# Shaping a minibinder against NinB

The starting design was an 82-residue minibinder set against the NinB protein from Rhodobacterales, or possibly a single domain of it. All structures and effects described here came from computation, and none was measured in an experiment.

Target sequence: MGSPFFIRRDGNVLVPTSKAGQLAIEKLKFGKLYKIDPKQPRNIDQNRMFWAFMTYVAEALNDGPASVEWTADNIKEDLLVATGRARIRSMTRTERLRHDVPEDAIAIIARPVSISFASMSGDEFSAFIDDAMAYVRDHLVPWIEGSDHWPEIEKILVASFMLKGDQNGSAQ

Starting binder: MKKEEEKEILDLFEEIYAISYAELQKEVEKKLKKYKDKGVIFKNGPYGGPFTRLAIIRDGPKEVIEILKEVLKEYEEKKKKR

This is the structural model for those sequences.
């Protein structure tokens, strides 16, 4: 059987979602019965792909004209805010002191939500990944397809789209 | 008094955020550009990033309220014309 590969339900048929999956099916003997036990991908693999994507986006931004040093963490926070996944509230006293906010000023902050497994469901995280990837492509790094990082970014985008079907088709 | 204006500003930002933060926030920053001398400061997050995470309003909270309302009104008018 070899390495695991991903399949997708297409009507009454399970189809491979990658060239590796196609080759794995071709290695099976024609006409022989096989028992399968399909499992939905775990969020751990999706989470690893997301952080690899954040790392590549940060590197692409740092290769360009950048006013700050980008990290995967600060890109993740900005994308949460940009895609509507933040709470808007008044600054606390500690935050006002940290930012040198005058005592008489009105001060508000958008605090990004947590993406931890305890705080965000698999469906919510998948939706965030889709929105983040679209935002990066359309608004943040429009030159990303021409960057040295694009081949790895494209692999991440394809893998994310293939995992999306399992989450969106579920009755929750 | 300051609490009343702060609450109204929070409510308006929450409404804008619920619709489309990236698009409507860009319009908010564009319209407030001329008020920079009134002590309205939009900052990226605590340590950077291209997106506004902080709004500090030292002077002109009524002007901020009117701009936020204008952005919402323009969005509703565009929605009706689709």

The binder's first helix lay across target I88 and I106. Its second strand paired with a target strand, with binder A55 and I57 making backbone hydrogen bonds to I108 and I106. A binder loop carrying P50 and F51 reached target W70 and the helix bearing D78 and A82.

## The first helix and the paired strand

The predicted outcome of I9Y, F13D and R53H together was a large loss of binding. All three original residues had only grazed the target strand, and the variant could not be placed reliably. Putting aspartate near target I88 and I108 may have been costly, but no replacement was tested alone. The start remained the running best.

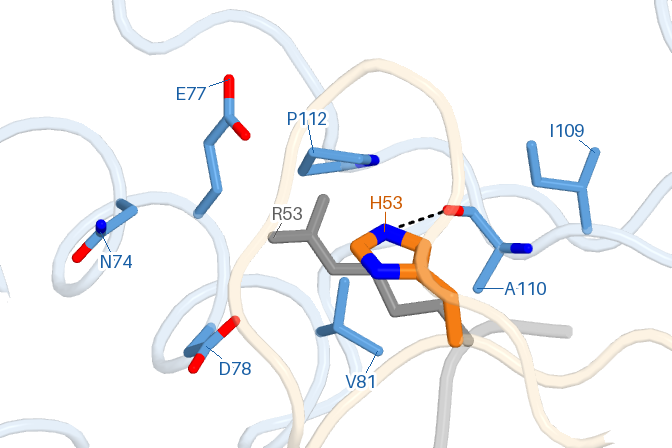
Binder R53H near target E77, D78 and A110, with the old side chain gray, the new one orange and target residues blue. Each close-up shows one of several predicted models, with close polar atoms joined by dashes; the discussion ignores those that don't recur across predictions.

I56Q with I57K rendered the binder less sticky in the prediction. I56 had rested on target V101, while I57 had both packed against and hydrogen-bonded to target I106. With polar side chains at both sites, no dependable pose emerged, and the pair was dropped.

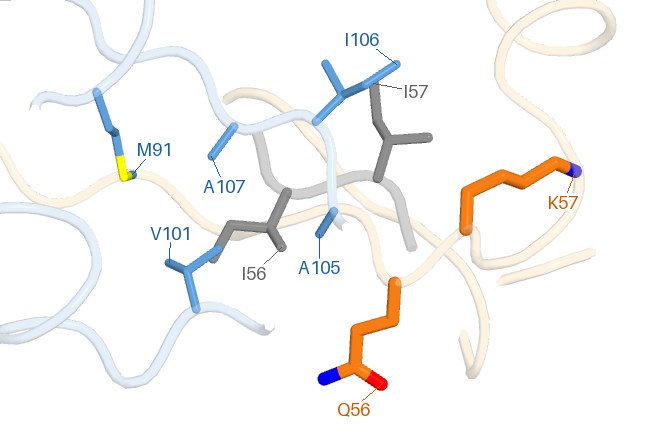
I56Q and I57K laid onto the earlier pose, beside target V101 and I106.

## The loop and the target helix

The F51P variant was predicted to engage the target about as strongly as the running best did. Phenylalanine had reached target D78, A82, Y135 and L140, whereas proline sat on V81 and A82. The large aromatic ring therefore seemed dispensable, though the replacement was not kept.

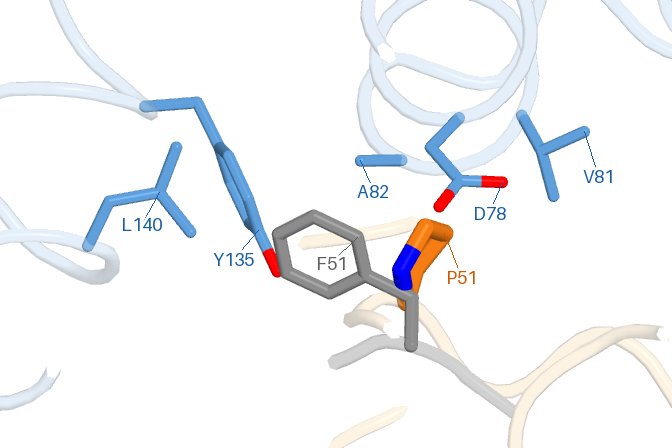
F51P among target D78, V81, A82 and Y135.

## Along the first helix

The computed outcome of E6F with E14S was a loss of binding. E6 had hydrogen-bonded to target S90 and leaned on I106, and E14 had packed against target I88. Phenylalanine cannot make that side-chain bond and serine has little reach, so either could explain the uncertain pose. Neither was retained.

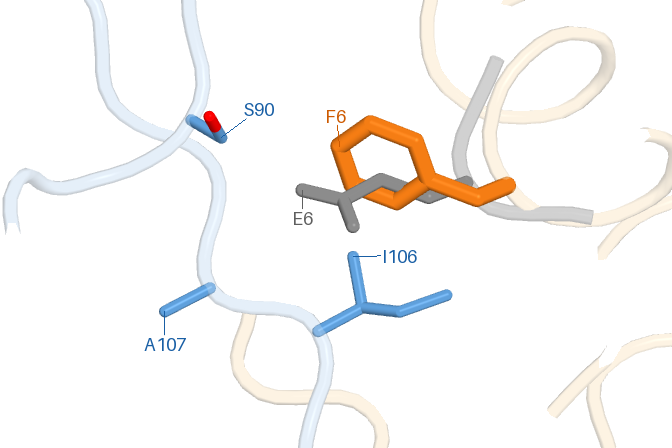
E6F beside target S90 and I106.

K2N with L10W also made the modelled binder less sticky, and was discarded. K2 had touched target I106, and L10 had nestled against target I88, R89 and I108. Tryptophan may be too bulky for that spot, but with two replacements and no reliable pose, this remained a guess.

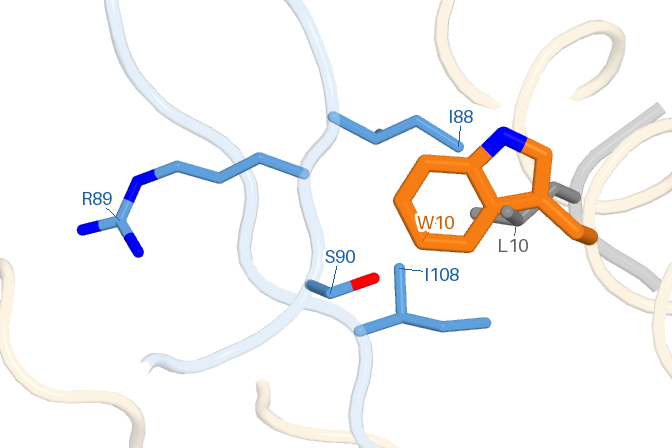
L10W against target I88, R89 and I108.

## The two ends of the binder strand

The design carrying Y21F and R53N was expected to bind about as strongly as the running best. F21 kept tyrosine's packing on target V81 and A82, suggesting that the hydroxyl mattered little. N53 gained a backbone hydrogen bond to target A110, while binder A22 lost touch with target Y135. The running best stood.

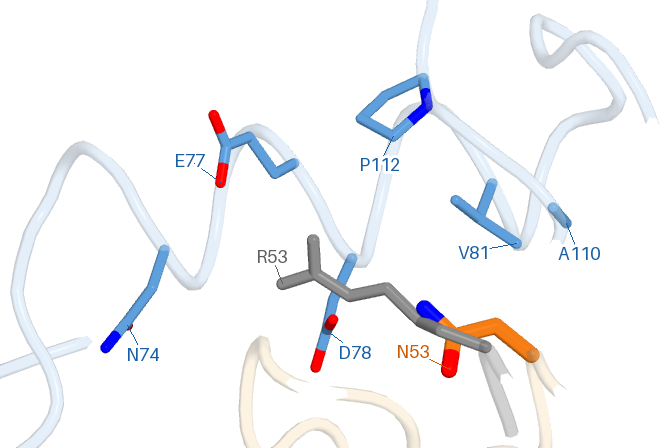
R53N near target V81 and A110.

I57K alone produced no real change in predicted binding and was not kept. The pose shifted, and lysine gave up both the packing and the backbone bond to target I106, merely brushing A105. This tolerance suggested that the earlier loss with I56Q and I57K came from position 56, or from the combination.

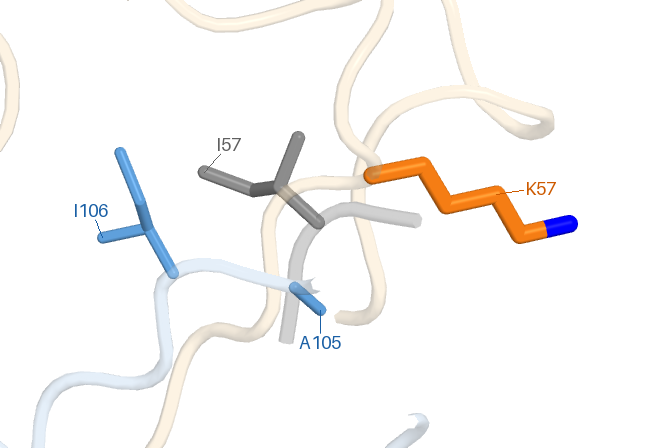
I57K beside target A105 and I106.

I57W likewise left the modelled binder no more or less sticky. Tryptophan also lost the contacts with target I106, while binder G49 gained a backbone hydrogen bond to target D78. Position 57 apparently accepted very different side chains, and isoleucine stayed.

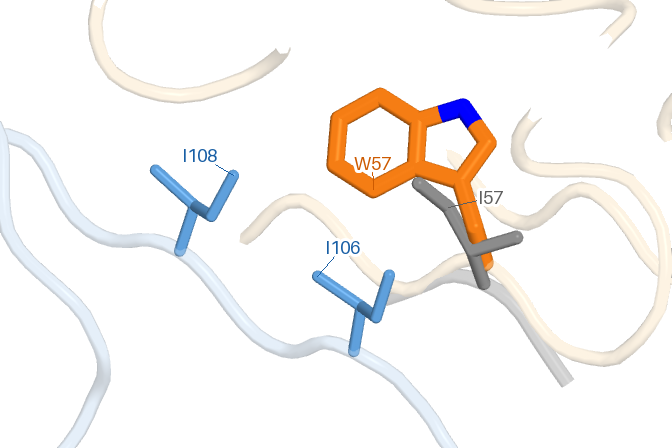
I57W near target I106 and I108.

The R53T variant was predicted to engage the target more strongly and became the running best. Threonine, like arginine, made only glancing contact, here with target M91, I108 and I109. Elsewhere, binder I9 settled onto target I108 and binder P50 left target W70. Threonine often suits strands, but the contacts did not clearly explain the gain.

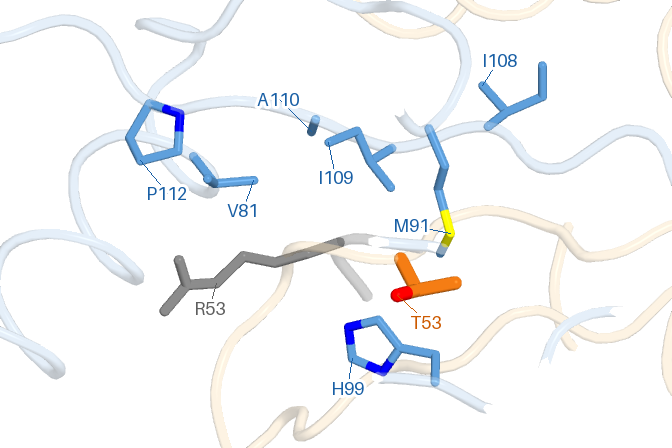
R53T near target M91, I108 and I109.

## The helix face over target I88

The predicted outcome of L10D with Y17I was a large loss of binding, and the design was set aside. In the running best, Y17 had packed on target V81, G84, A86 and I88 and hydrogen-bonded to the backbone of V81, R85 and A86. Isoleucine lacks that reach and the hydroxyl, while aspartate put a charge where L10 had met nonpolar surface. Either could have cost the variant a credible pose.

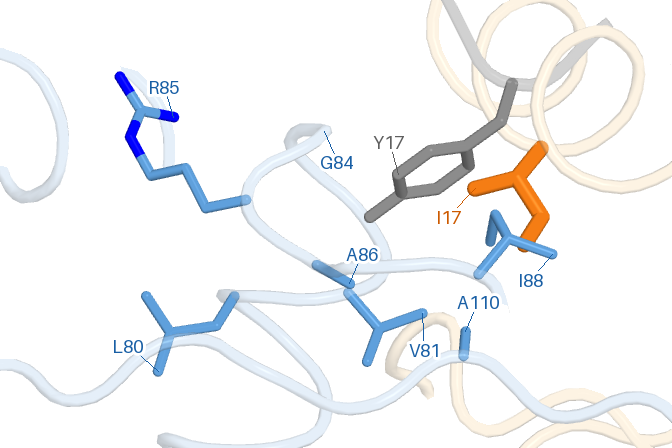
Y17I laid onto the earlier pose, among target V81, G84, A86 and I88.

## The loop leading into the strand

Y47S with P50F left the binder about equally sticky in the model and was not adopted. Both original residues had only skimmed target D78. S47 lightly touched target S67, V68 and D78, and F50 found no lasting partner, so little appeared to be lost or gained.

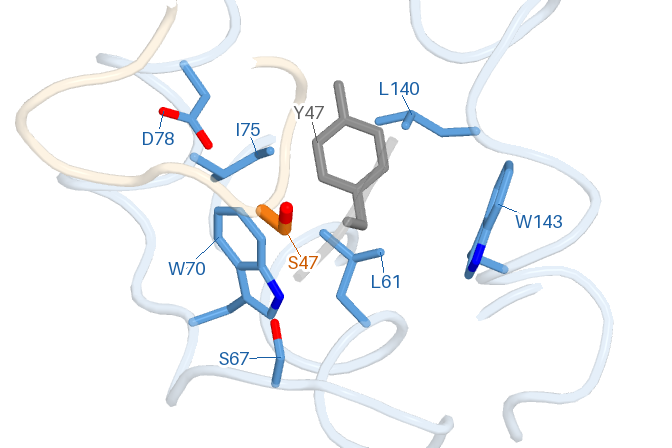
Y47S near target S67, W70 and D78.

The Y47H and F51P variant was computed to engage the target more strongly and became the running best. H47 had no stable contact, but the pose shifted. P51 met target R111, where F51 had met D78 and V81, and binder P50 and T52 reached target H99 and V81 respectively. F51P had been neutral on the starting design, so its benefit, if any, probably depended on H47 or T53.

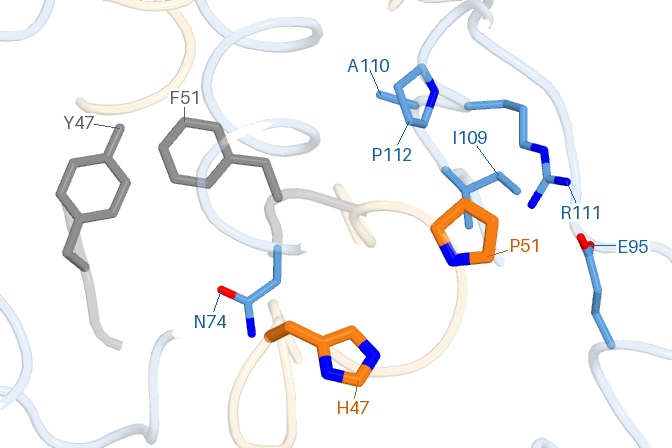
Y47H and F51P near target A110, R111 and P112, with the old binder laid onto the new pose.

The outcome of E14K, T52P and T53R together was a predicted gain in binding, and all three were carried forward. K14 kept glutamate's packing on target I88, while P52 lost threonine's backbone bond to target A110. In a shifted pose, R53 traded packing on target M91 for that bond, packing on V81 and salt bridges to E77 and D78. Binder H47 also reached target W70.

The starting design's arginine had made no such salt bridges. Its value thus seemed to depend on the surrounding loop placing it near the acidic pair, although no single replacement could be credited.

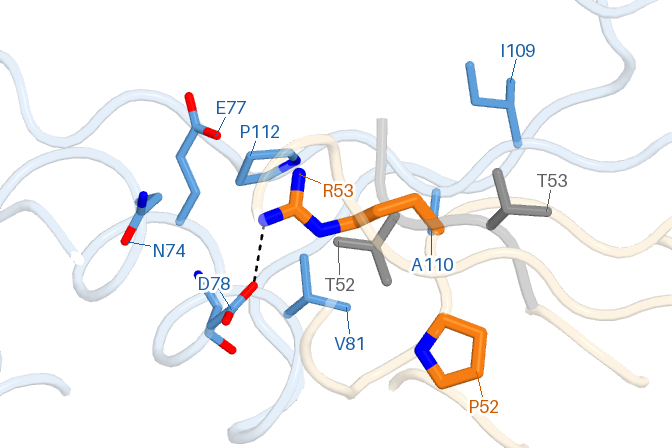
T53R and T52P beside target E77, D78, V81 and A110.

## Around target W70 and the acidic helix

A18E with H47K rendered the binder far less sticky in the prediction, and both were rejected. H47 had packed on target V68, W70 and N74, and A18 had grazed target G84. Neither new side chain held a contact, and binder Y21 lost its backbone bond to target A82. Histidine's flat ring may have suited this patch once the loop had moved.

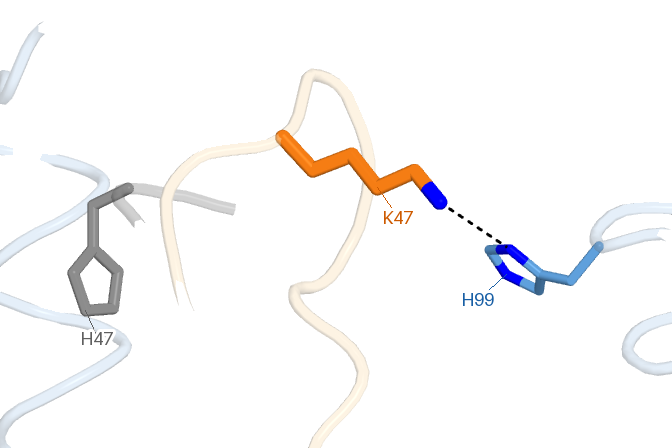
H47K with target H99, the old binder laid onto the new pose.

The design with A18H, P50E and P51N was predicted to bind far less strongly than the running best, which stayed in place. N51 hydrogen-bonded to target Y135 but gave up proline's packing on D78, V81 and A82. H18 and E50 lost the light contacts of their predecessors. A loop stripped of these prolines may have been too flexible, and glutamate may have been unwelcome near target D78.

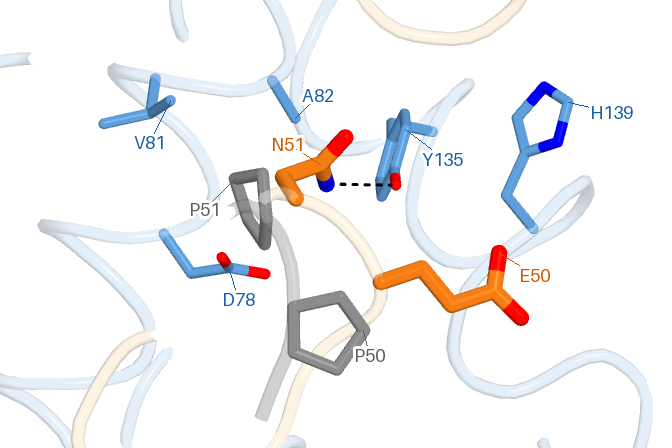
P51N and P50E near target D78, A82 and Y135.

The modelled outcome of K2N, H47I and R53H was a loss of binding, so none was kept. N2 lost lysine's hydrogen bond to the backbone of target D104, and I47 left the target W70 patch. In a shifted pose, H53 packed on target M91 and I109, without the salt bridges or the A110 bond. Binder E6 gained a salt bridge to target R96, apparently too little to compensate.

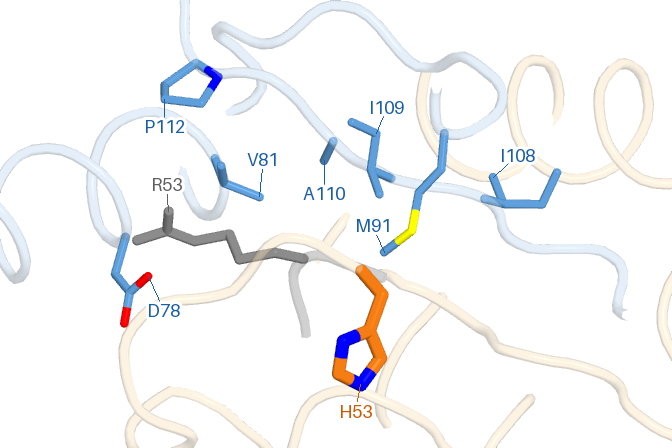
R53H among target D78, M91, I109 and A110.

## Beside target I88 and I108

K14R with A55V made the binder stickier in the prediction, and both were kept. R14 preserved lysine's packing on target I88 and added a hydrogen bond to its backbone. V55 kept alanine's backbone bond to target I108, and valine's preference for strands may have steadied the pairing. Their contributions were not separated.

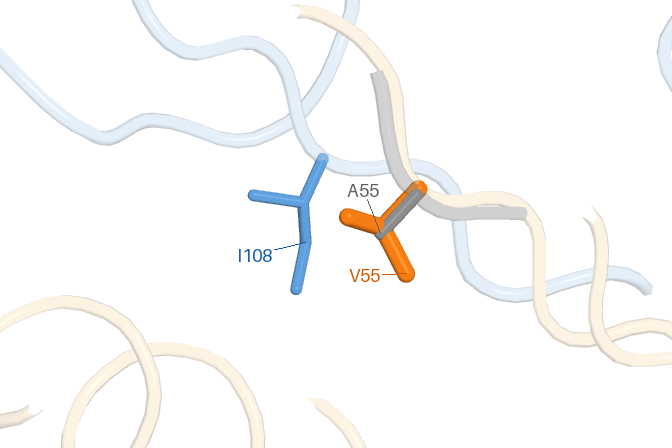
A55V beside target I108.

That design was the best overall, with a confidently modelled interface and far better predicted binding than the start. It carried E14R, Y47H, F51P, T52P and A55V.

Final binder: MKKEEEKEILDLFREIYAISYAELQKEVEKKLKKYKDKGVIFKNGPHGGPPPRLVIIRDGPKEVIEILKEVLKEYEEKKKKR

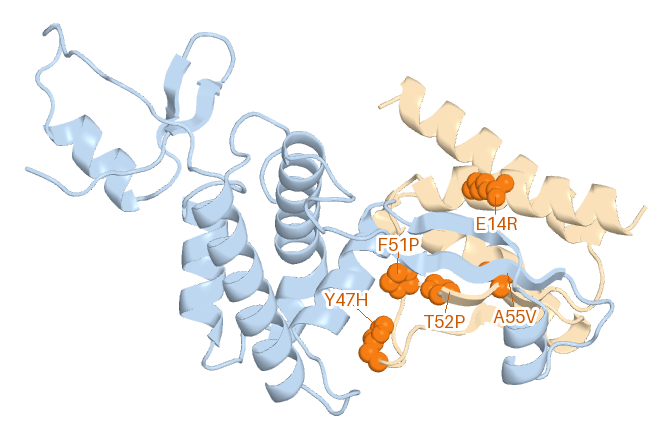
The final complex, with the target pale blue, the binder pale orange and side chains that differ from the start as orange spheres.

## What NinB wants from a binder

The predictions favored a helix with a largely nonpolar face, with binder I9, L10, F13 and Y17 covering target I106, I108 and I88. At its edges, they favored hydrogen-bonding side chains, with E6 reaching target S90 and R14 the backbone of I88.

They also favored backbone pairing with target I106, I108 and A110, supported by hydrophobic side chains at binder positions 54 to 56. Position 57 was tolerant. In the loop, the preferred combination was H47 against target W70, prolines at 51 and 52, and R53 positioned to meet target E77 and D78.

Designs fared poorly in the models when they put aspartate on the helix's nonpolar face, enlarged binder A18, or removed H47 or P51 from the rearranged loop. Each of those replacements came with others, so the warnings apply most firmly to the combinations tried.